# Designing a minibinder against D-alanine--poly(phosphoribitol) ligase subunit 2

The target is D-alanine--poly(phosphoribitol) ligase subunit 2.

Target sequence: MEKLLEILNDIQPDADYETCTTLIDDEVLDSFAILSIVGELEEAFDIEITPVDIVPENFNSAQALWDMVQRLQEA

Starting binder: SLRRGPLPPEVARLIREALRLMRRLRADFAYELVRLAVERGESHQGIAISLEIAIMIVEAKFRRTGEGAGEVRRVRRAAERAVRRLRA

Here is the predicted structure of the unmutated complex.
């Protein structure tokens, strides 16, 4: 979780990742940020993020992103 | 921005053209990203984001080889037009 938050703040430092649940819906994360997050998460956690995973439900909050990472680590 | 529902006919046409070209380019990740967003009935913003990501992926893939430059430009044009209408 701490590593995830470091990645998010490095890519988009202006978001409140403790409280925001609309990172995609409110355009806090743009498409460039999303693609950057995907690459950084894949490298940091040794996972493969695929098109089925890249959905607003998984990217709208730091917790949703963390749940996705943990799920993909278990696959 | 969170509009859902059927895509306007012109947007649907532009997306089909982009998908056809991505398939011809064998840009499978980009193709699936957009196809799944449409099939799942994502919001217009979600579909627009998928199109923008797909453009970046296609351009990165073919920047290294130079192959298919004309088709890559056509993907960008179709996808960008669709995004503008989705966000209008």
């Amino acid at each position: 979780m701490e590593k995830l938050l470091e990645i998010l703040n490095d890519i988009q430092p202006d978001a409140d990742y403790e409280t925001c649940t609309t990172l995609i819906d409110d355009e806090v994360l743009d498409s460039f940020a999303i693609l950057s997050i995907v690459g950084e998460l894949e490298e940091a956690f040794d996972i493969e993020i695929t098109p089925v995973d890249i959905v607003p439900e998984n990217f709208n909050s730091a917790q949703a992103l963390w749940d996705m990472v943990q799920r993909l680590q278990e696959a | 921005s969170l509009r859902r529902g059927p895509l306007p006919p012109e947007v649907a046409r532009l997306i089909r053209e982009a998908l056809r070209l991505m398939r011809r380019l064998r840009a499978d990740f980009a193709y699936e990203l957009v196809r799944l967003a449409v099939e799942r009935g994502e919001s217009h913003q979600g579909i627009a984001i998928s199109l923008e990501i797909a453009i970046m992926i296609v351009e990165a893939k073919f920047r290294r080889t130079g192959e298919g430059a004309g088709e890559v430009r056509r993907v960008r044009r179709a996808a960008e037009r669709a995004v503008r209408r989705l966000r209008a």

Every structure and binding outcome here is a computed prediction, with nothing measured in the laboratory.

## Helix 2 and the surface around the target's P51

What does changing the binder's L to M at position 36 do to target engagement? It probably weakens it relative to the incumbent, the best design so far, which here is the starting binder. L36, on helix 2, rests against the target's P51 and V52, and M36 reaches the same pair. Elsewhere, the binder's E52 no longer packs against the target's S31, and its M56 loses the target's L35. Compact, branched leucine may seat the binder better than flexible methionine does. L36 stays.

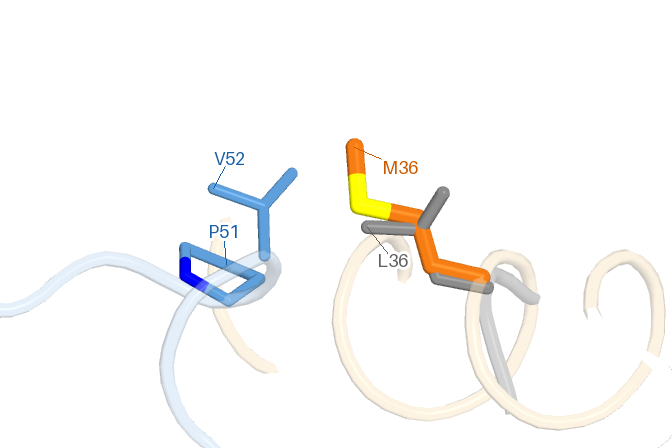
L to M at position 36 beside the target's P51 and V52, with the old side chain in gray, the new one in orange and target residues in blue. In every panel, a dashed line is a polar contact in that particular model; the text follows the consensus of the predictions, so the two can differ.

Could F to Y at position 29 give the binder a tighter hold? No, the predicted hold stays similar. F29, also on helix 2, lies against the target's T50, P51 and I54. Tyrosine keeps all three contacts and adds a hydrogen bond to the backbone of the target's I49. A hydroxyl must give up water to make such a bond, which may be why it brings no clear benefit. The incumbent keeps F29.

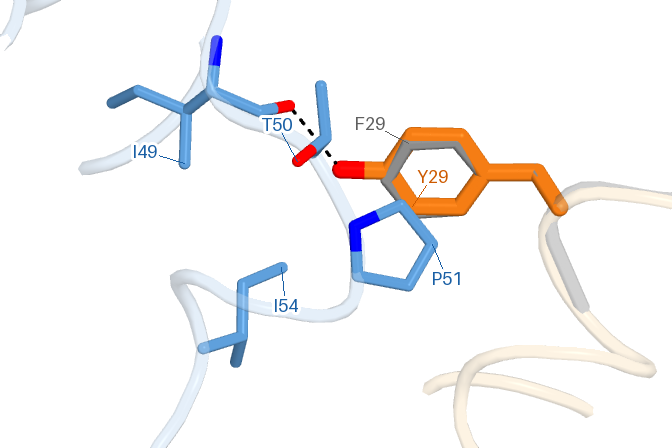
F to Y at position 29, with the target's I49, T50, P51 and I54.

Does the variant with L to T at position 33 gain or lose affinity? It is predicted to lose a great deal. L33 extends from helix 2 onto the target's P51 and I54, both nonpolar. With threonine, the binder has no reliable placement on the target, so no new contacts can be described. Threonine is shorter, more polar and less comfortable in a helix, and any of these could contribute. The substitution is dropped.

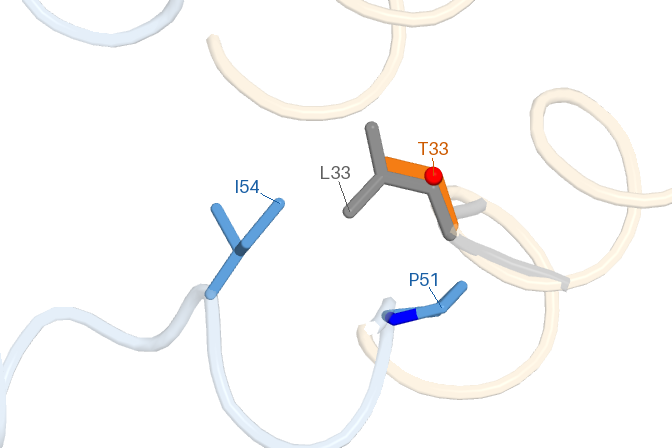
L to T at position 33, with the variant overlaid on the earlier design's pose near the target's P51 and I54.

## Helix 3 and the target's stretch from I24 to L35

Is M to L at position 56 a gain-of-affinity substitution? Yes, predicted affinity improves. Both side chains reach from helix 3 to the target's S31, F32 and L35. Meanwhile, the binder's Q45 gains a hydrogen bond to the backbone of the target's I24, and the binder's E52 loses both its hydrogen bond and its packing with S31. Leucine may fit this largely hydrophobic patch with less loss of side-chain freedom, though the shifts elsewhere could also matter. The L56 variant becomes the incumbent.

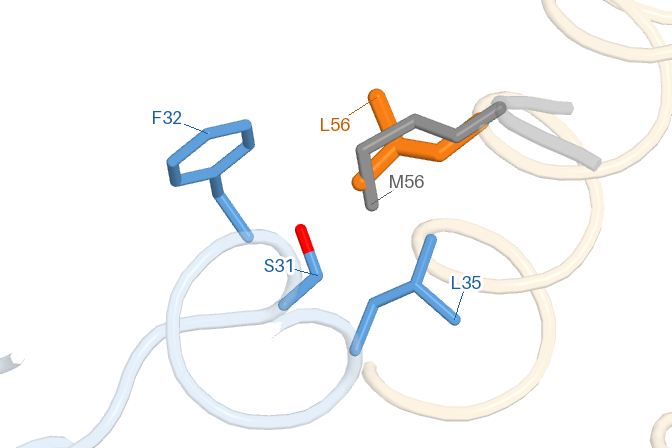
M to L at position 56, with the target's S31, F32 and L35.

How does Q to N at position 45 affect engagement? It probably makes it much weaker. Q45, near the start of helix 3, bonds to the backbone of the target's I24 and leans against E27. Asparagine has the same amide on a chain one carbon shorter, and it only grazes I24, D25 and E27. The binder's E52 recovers its hydrogen bond to the target's S31, but that does not compensate. Reach appears to matter here, and Q45 is retained.

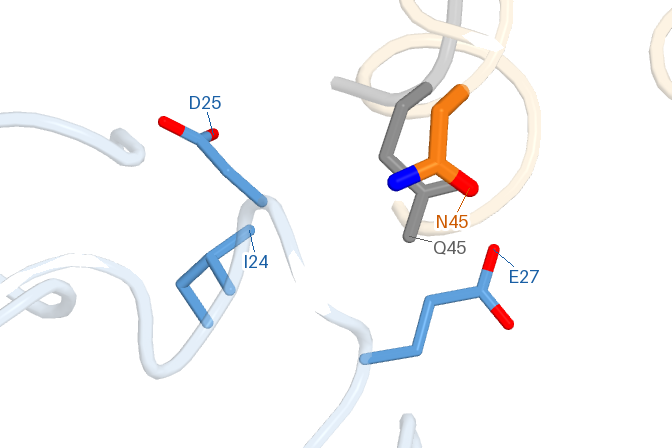
Q to N at position 45, with the target's I24, D25 and E27.

## Helix 2 and the loop that follows it

Could F to H at position 29 tighten the binder's hold? No, the modelled hold is far looser. Phenylalanine covers the target's T50, P51 and I54, whereas the histidine variant yields no dependable binding arrangement. Since tyrosine is tolerated, the likely requirement is a broad, mostly nonpolar ring, which the smaller and more polar ring of histidine does not supply. The incumbent is unchanged.

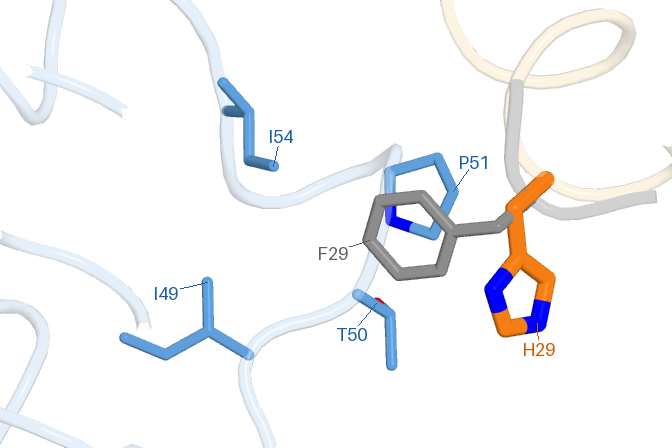
F to H at position 29, with the target's I49, T50, P51 and I54.

Is affinity gained or lost with R to Y at position 40? The prediction is a large loss. R40, on helix 2, only brushes the target's V55, yet with tyrosine the complex cannot be modelled with confidence. So light a contact does not explain the result. A stiff ring may fit poorly where a flexible chain can bend aside, or the positive charge may help against this acidic target. R40 stays.

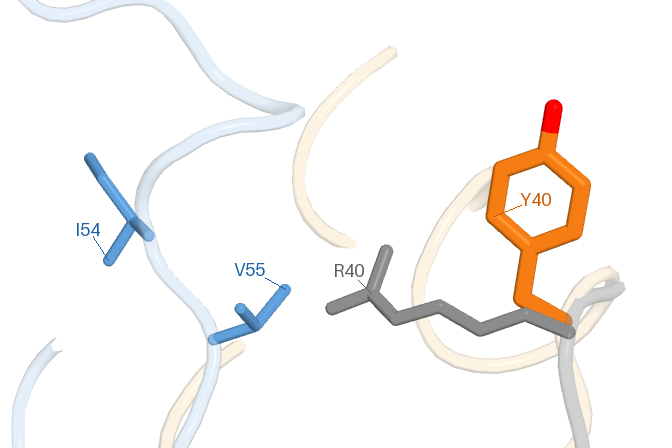
R to Y at position 40, with the target's I54 and V55.

Does E to W at position 42 count as a gain-of-affinity substitution? No, it sharply reduces predicted affinity. E42 lies in the loop between helices 2 and 3 and makes only glancing contact with the target's P56. The tryptophan variant has no well-defined position on the target. The contacts offer little explanation, although a bulky hydrophobic ring could crowd this edge or disturb the loop. It is not carried forward.

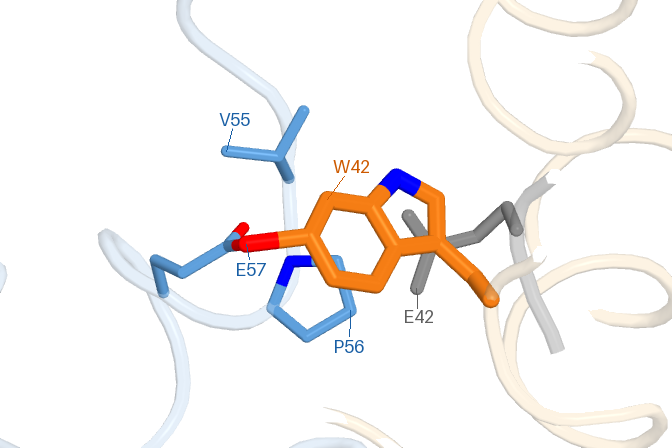
E to W at position 42, with the target's V55, P56 and E57.

What follows for engagement from L to V at position 33? It probably becomes much weaker. Leucine touches the target's P51 and I54, while valine reaches only P51. The hydrogen bond from the binder's Q45 to the target's I24 backbone also disappears. Valine is nonpolar, so polarity alone seems unlikely to account for the earlier threonine result. Both replacements are short and branch close to the backbone, suggesting that this site needs leucine's length and shape. L33 remains.

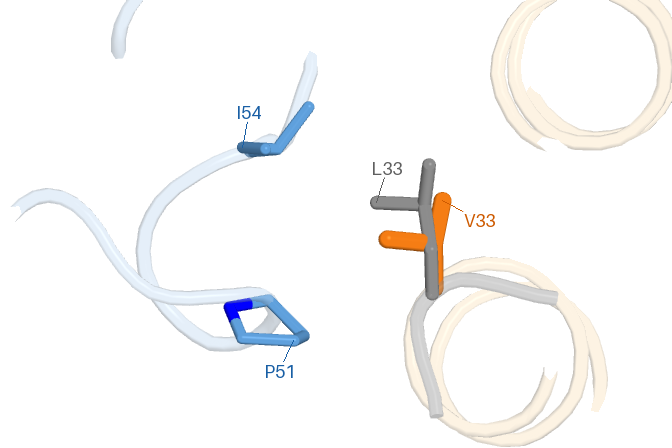
L to V at position 33, with the target's P51 and I54.

Could L to T at position 33 give a tighter hold now that the binder carries L56? No, the predicted hold is again far looser. In place of leucine's contacts with the target's P51 and I54, there is once more no trustworthy model of the bound state. The improvement on helix 3 apparently cannot make up for a short side chain here, and the incumbent stands.

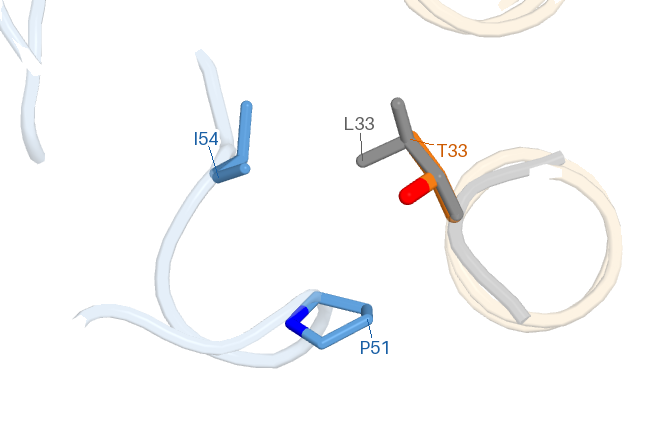
L to T at position 33, with the target's P51 and I54.

## Around helices 2 and 3 and their adjoining loops

Does the binder gain or lose affinity with G to H at position 68? It gains predicted affinity. This position lies in a loop beyond helix 3, and neither glycine nor histidine makes lasting contact with the target. The interface contacts therefore do not explain the gain. An indirect effect on the loop's shape or flexibility is possible, but that is conjecture. H68 joins L56 in the new incumbent.

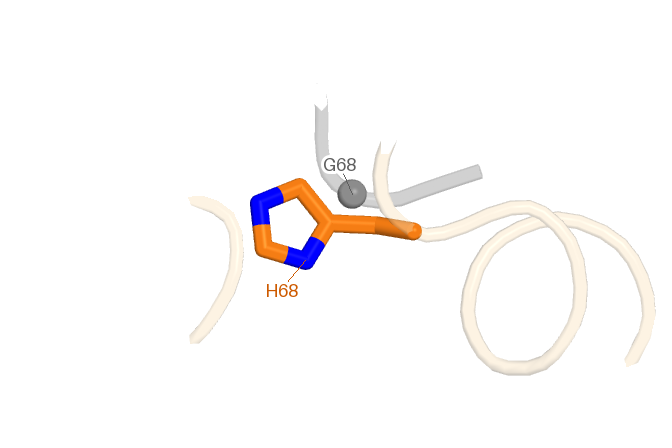
G to H at position 68, with no target residue near enough to be drawn.

Is I to L at position 53 a substitution that raises affinity? No, it lowers predicted affinity. I53, on helix 3, sits against the target's S31 and I34. Leucine keeps both and also touches L35, but the binder's E42, which in the incumbent now rests on the target's P56, loses that contact. The two side chains are the same size, so their different branching may alter how the helix settles. Touching an extra residue need not mean a better fit, and I53 is kept.

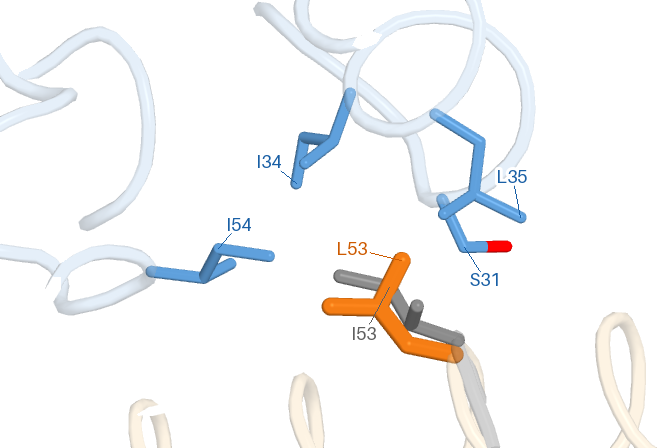
I to L at position 53, with the target's S31, I34, L35 and I54.

What would E to I at position 32 mean for engagement? It would probably be far weaker. The binder's E32, on helix 2, lies against the target's P51, and the isoleucine variant has no convincing docked arrangement. A nonpolar residue might seem a natural partner for proline, but glutamate can offer its carbon chain while keeping its charged tip in water. Isoleucine may lack the reach or flexibility for that role. E32 stays.

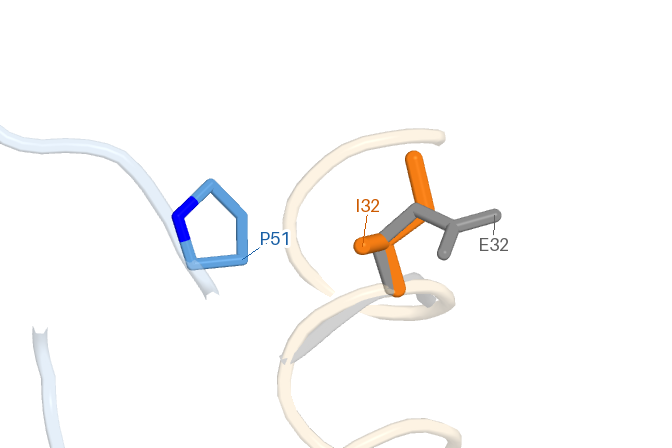
E to I at position 32, with the variant overlaid on the earlier design's pose beside the target's P51.

Could G to W at position 46 give the binder a firmer hold? Yes, a much firmer hold is predicted. G46, on helix 3, has no side chain and scarcely meets the target's P56. Tryptophan nestles against I24, I34, I54, V55 and P56, and probably fills a hydrophobic hollow that glycine leaves empty.

The surrounding contacts also rearrange. The binder's Q45 trades its hydrogen bond to the target's I24 backbone for bonds to the D25 backbone and to E27, and the binder's E52 bonds to S31 again. The binder's I49 comes away from the target's I34, and its L56 from S31. The incumbent now carries W46, L56 and H68.

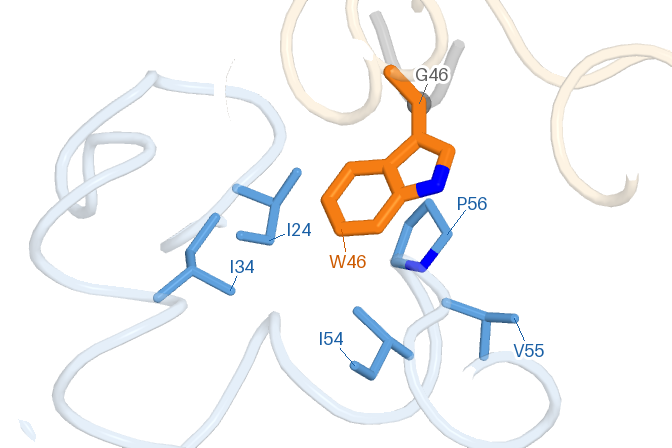
G to W at position 46, with the target's I24, I34, I54, V55 and P56.

With W46 in place, does F to Y at position 29 gain or lose affinity? Neither, as predicted affinity is about the same. Tyrosine again preserves the packing against the target's T50, P51 and I54 and adds a hydrogen bond to its I49 backbone. The binder's Q45 stops packing against the target's E27. In both backgrounds the ring seems to do the useful work, and F29 is retained.

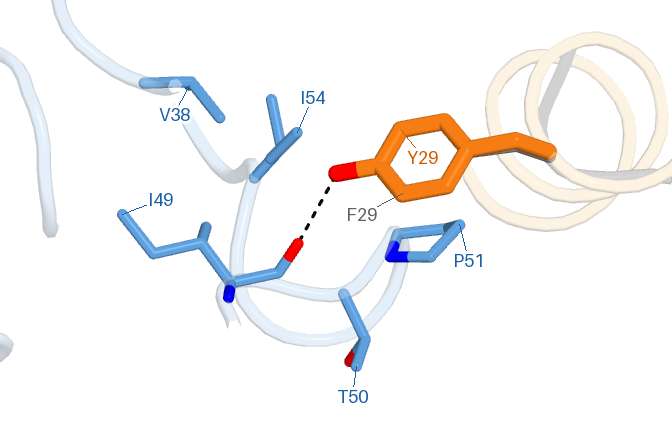
F to Y at position 29, with the target's V38, I49, T50, P51 and I54.

Is E to D at position 42 a gain-of-affinity substitution? No, computed affinity is essentially unchanged. E42 rests on the target's P56, while the shorter aspartate makes no persistent target contact. The binder's L56 regains its contact with the target's S31. Taken with the tryptophan result, this suggests that the loop can spare its P56 contact but tolerates an acidic residue better than a bulky ring. The incumbent keeps E42.

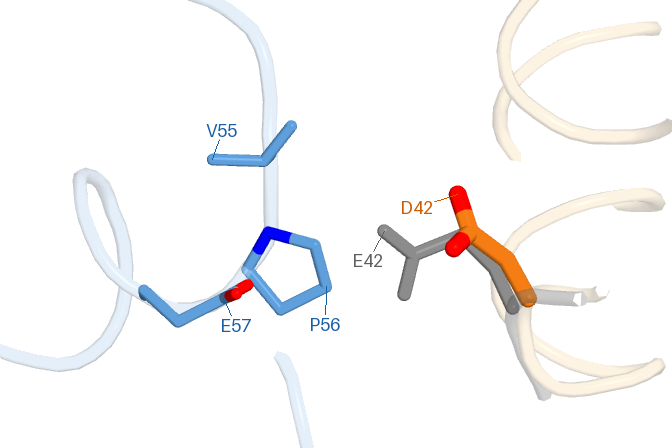
E to D at position 42, with the target's V55, P56 and E57.

## The assembled interface

The best design overall carries three substitutions: G to W at position 46, M to L at position 56 and G to H at position 68. It is predicted to bind far better than the starting binder, and its interface is modelled with confidence.

Final binder: SLRRGPLPPEVARLIREALRLMRRLRADFAYELVRLAVERGESHQWIAISLEIAILIVEAKFRRTGEHAGEVRRVRRAAERAVRRLRA

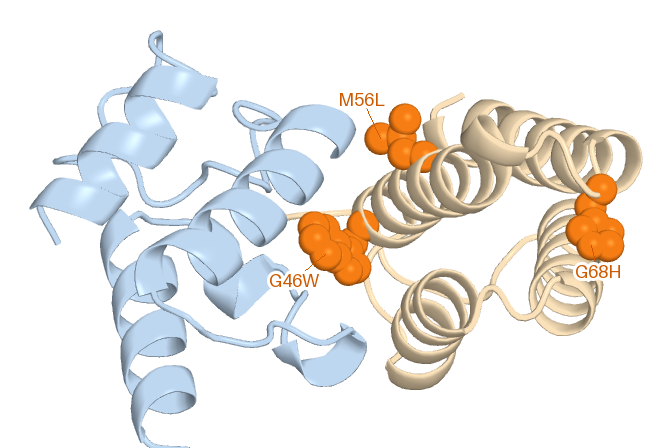
The whole final complex, with the target in pale blue, the binder in pale orange and the side chains that differ from the start as orange spheres.

## What the predictions favor against this target

The predictions favor a well-fitted hydrophobic center with polar residues around it. The largest gain comes from tryptophan at binder position 46, among the target's I24, I34, I54, V55 and P56. On helix 2, the surface around the target's P51 favors phenylalanine or tyrosine at position 29 and leucine at 33 and 36. On helix 3, isoleucine at 53 suits the target's S31 and I34, and leucine at 56 suits its F32 and L35.

Around that center, the models favor glutamine at binder position 45, long enough to bond with the target's D25 backbone and E27. They also favor keeping E32, an acidic residue at 42, and R40, which in the final model bonds to the target's V52 backbone. Histidine at 68 helps for reasons the contacts do not reveal. The binder's L2, E52, I57 and R87 also meet the target, with R87 forming a salt bridge to E27, but no trial varies them.

The predictions argue most strongly against shortening binder positions 33 or 45, placing histidine at 29, or putting isoleucine at 32, tyrosine at 40 or tryptophan at 42. Even methionine at 36 and leucine at 53 lower predicted affinity. Added bulk is favored where the target offers a hydrophobic space to receive it, as it appears to at position 46.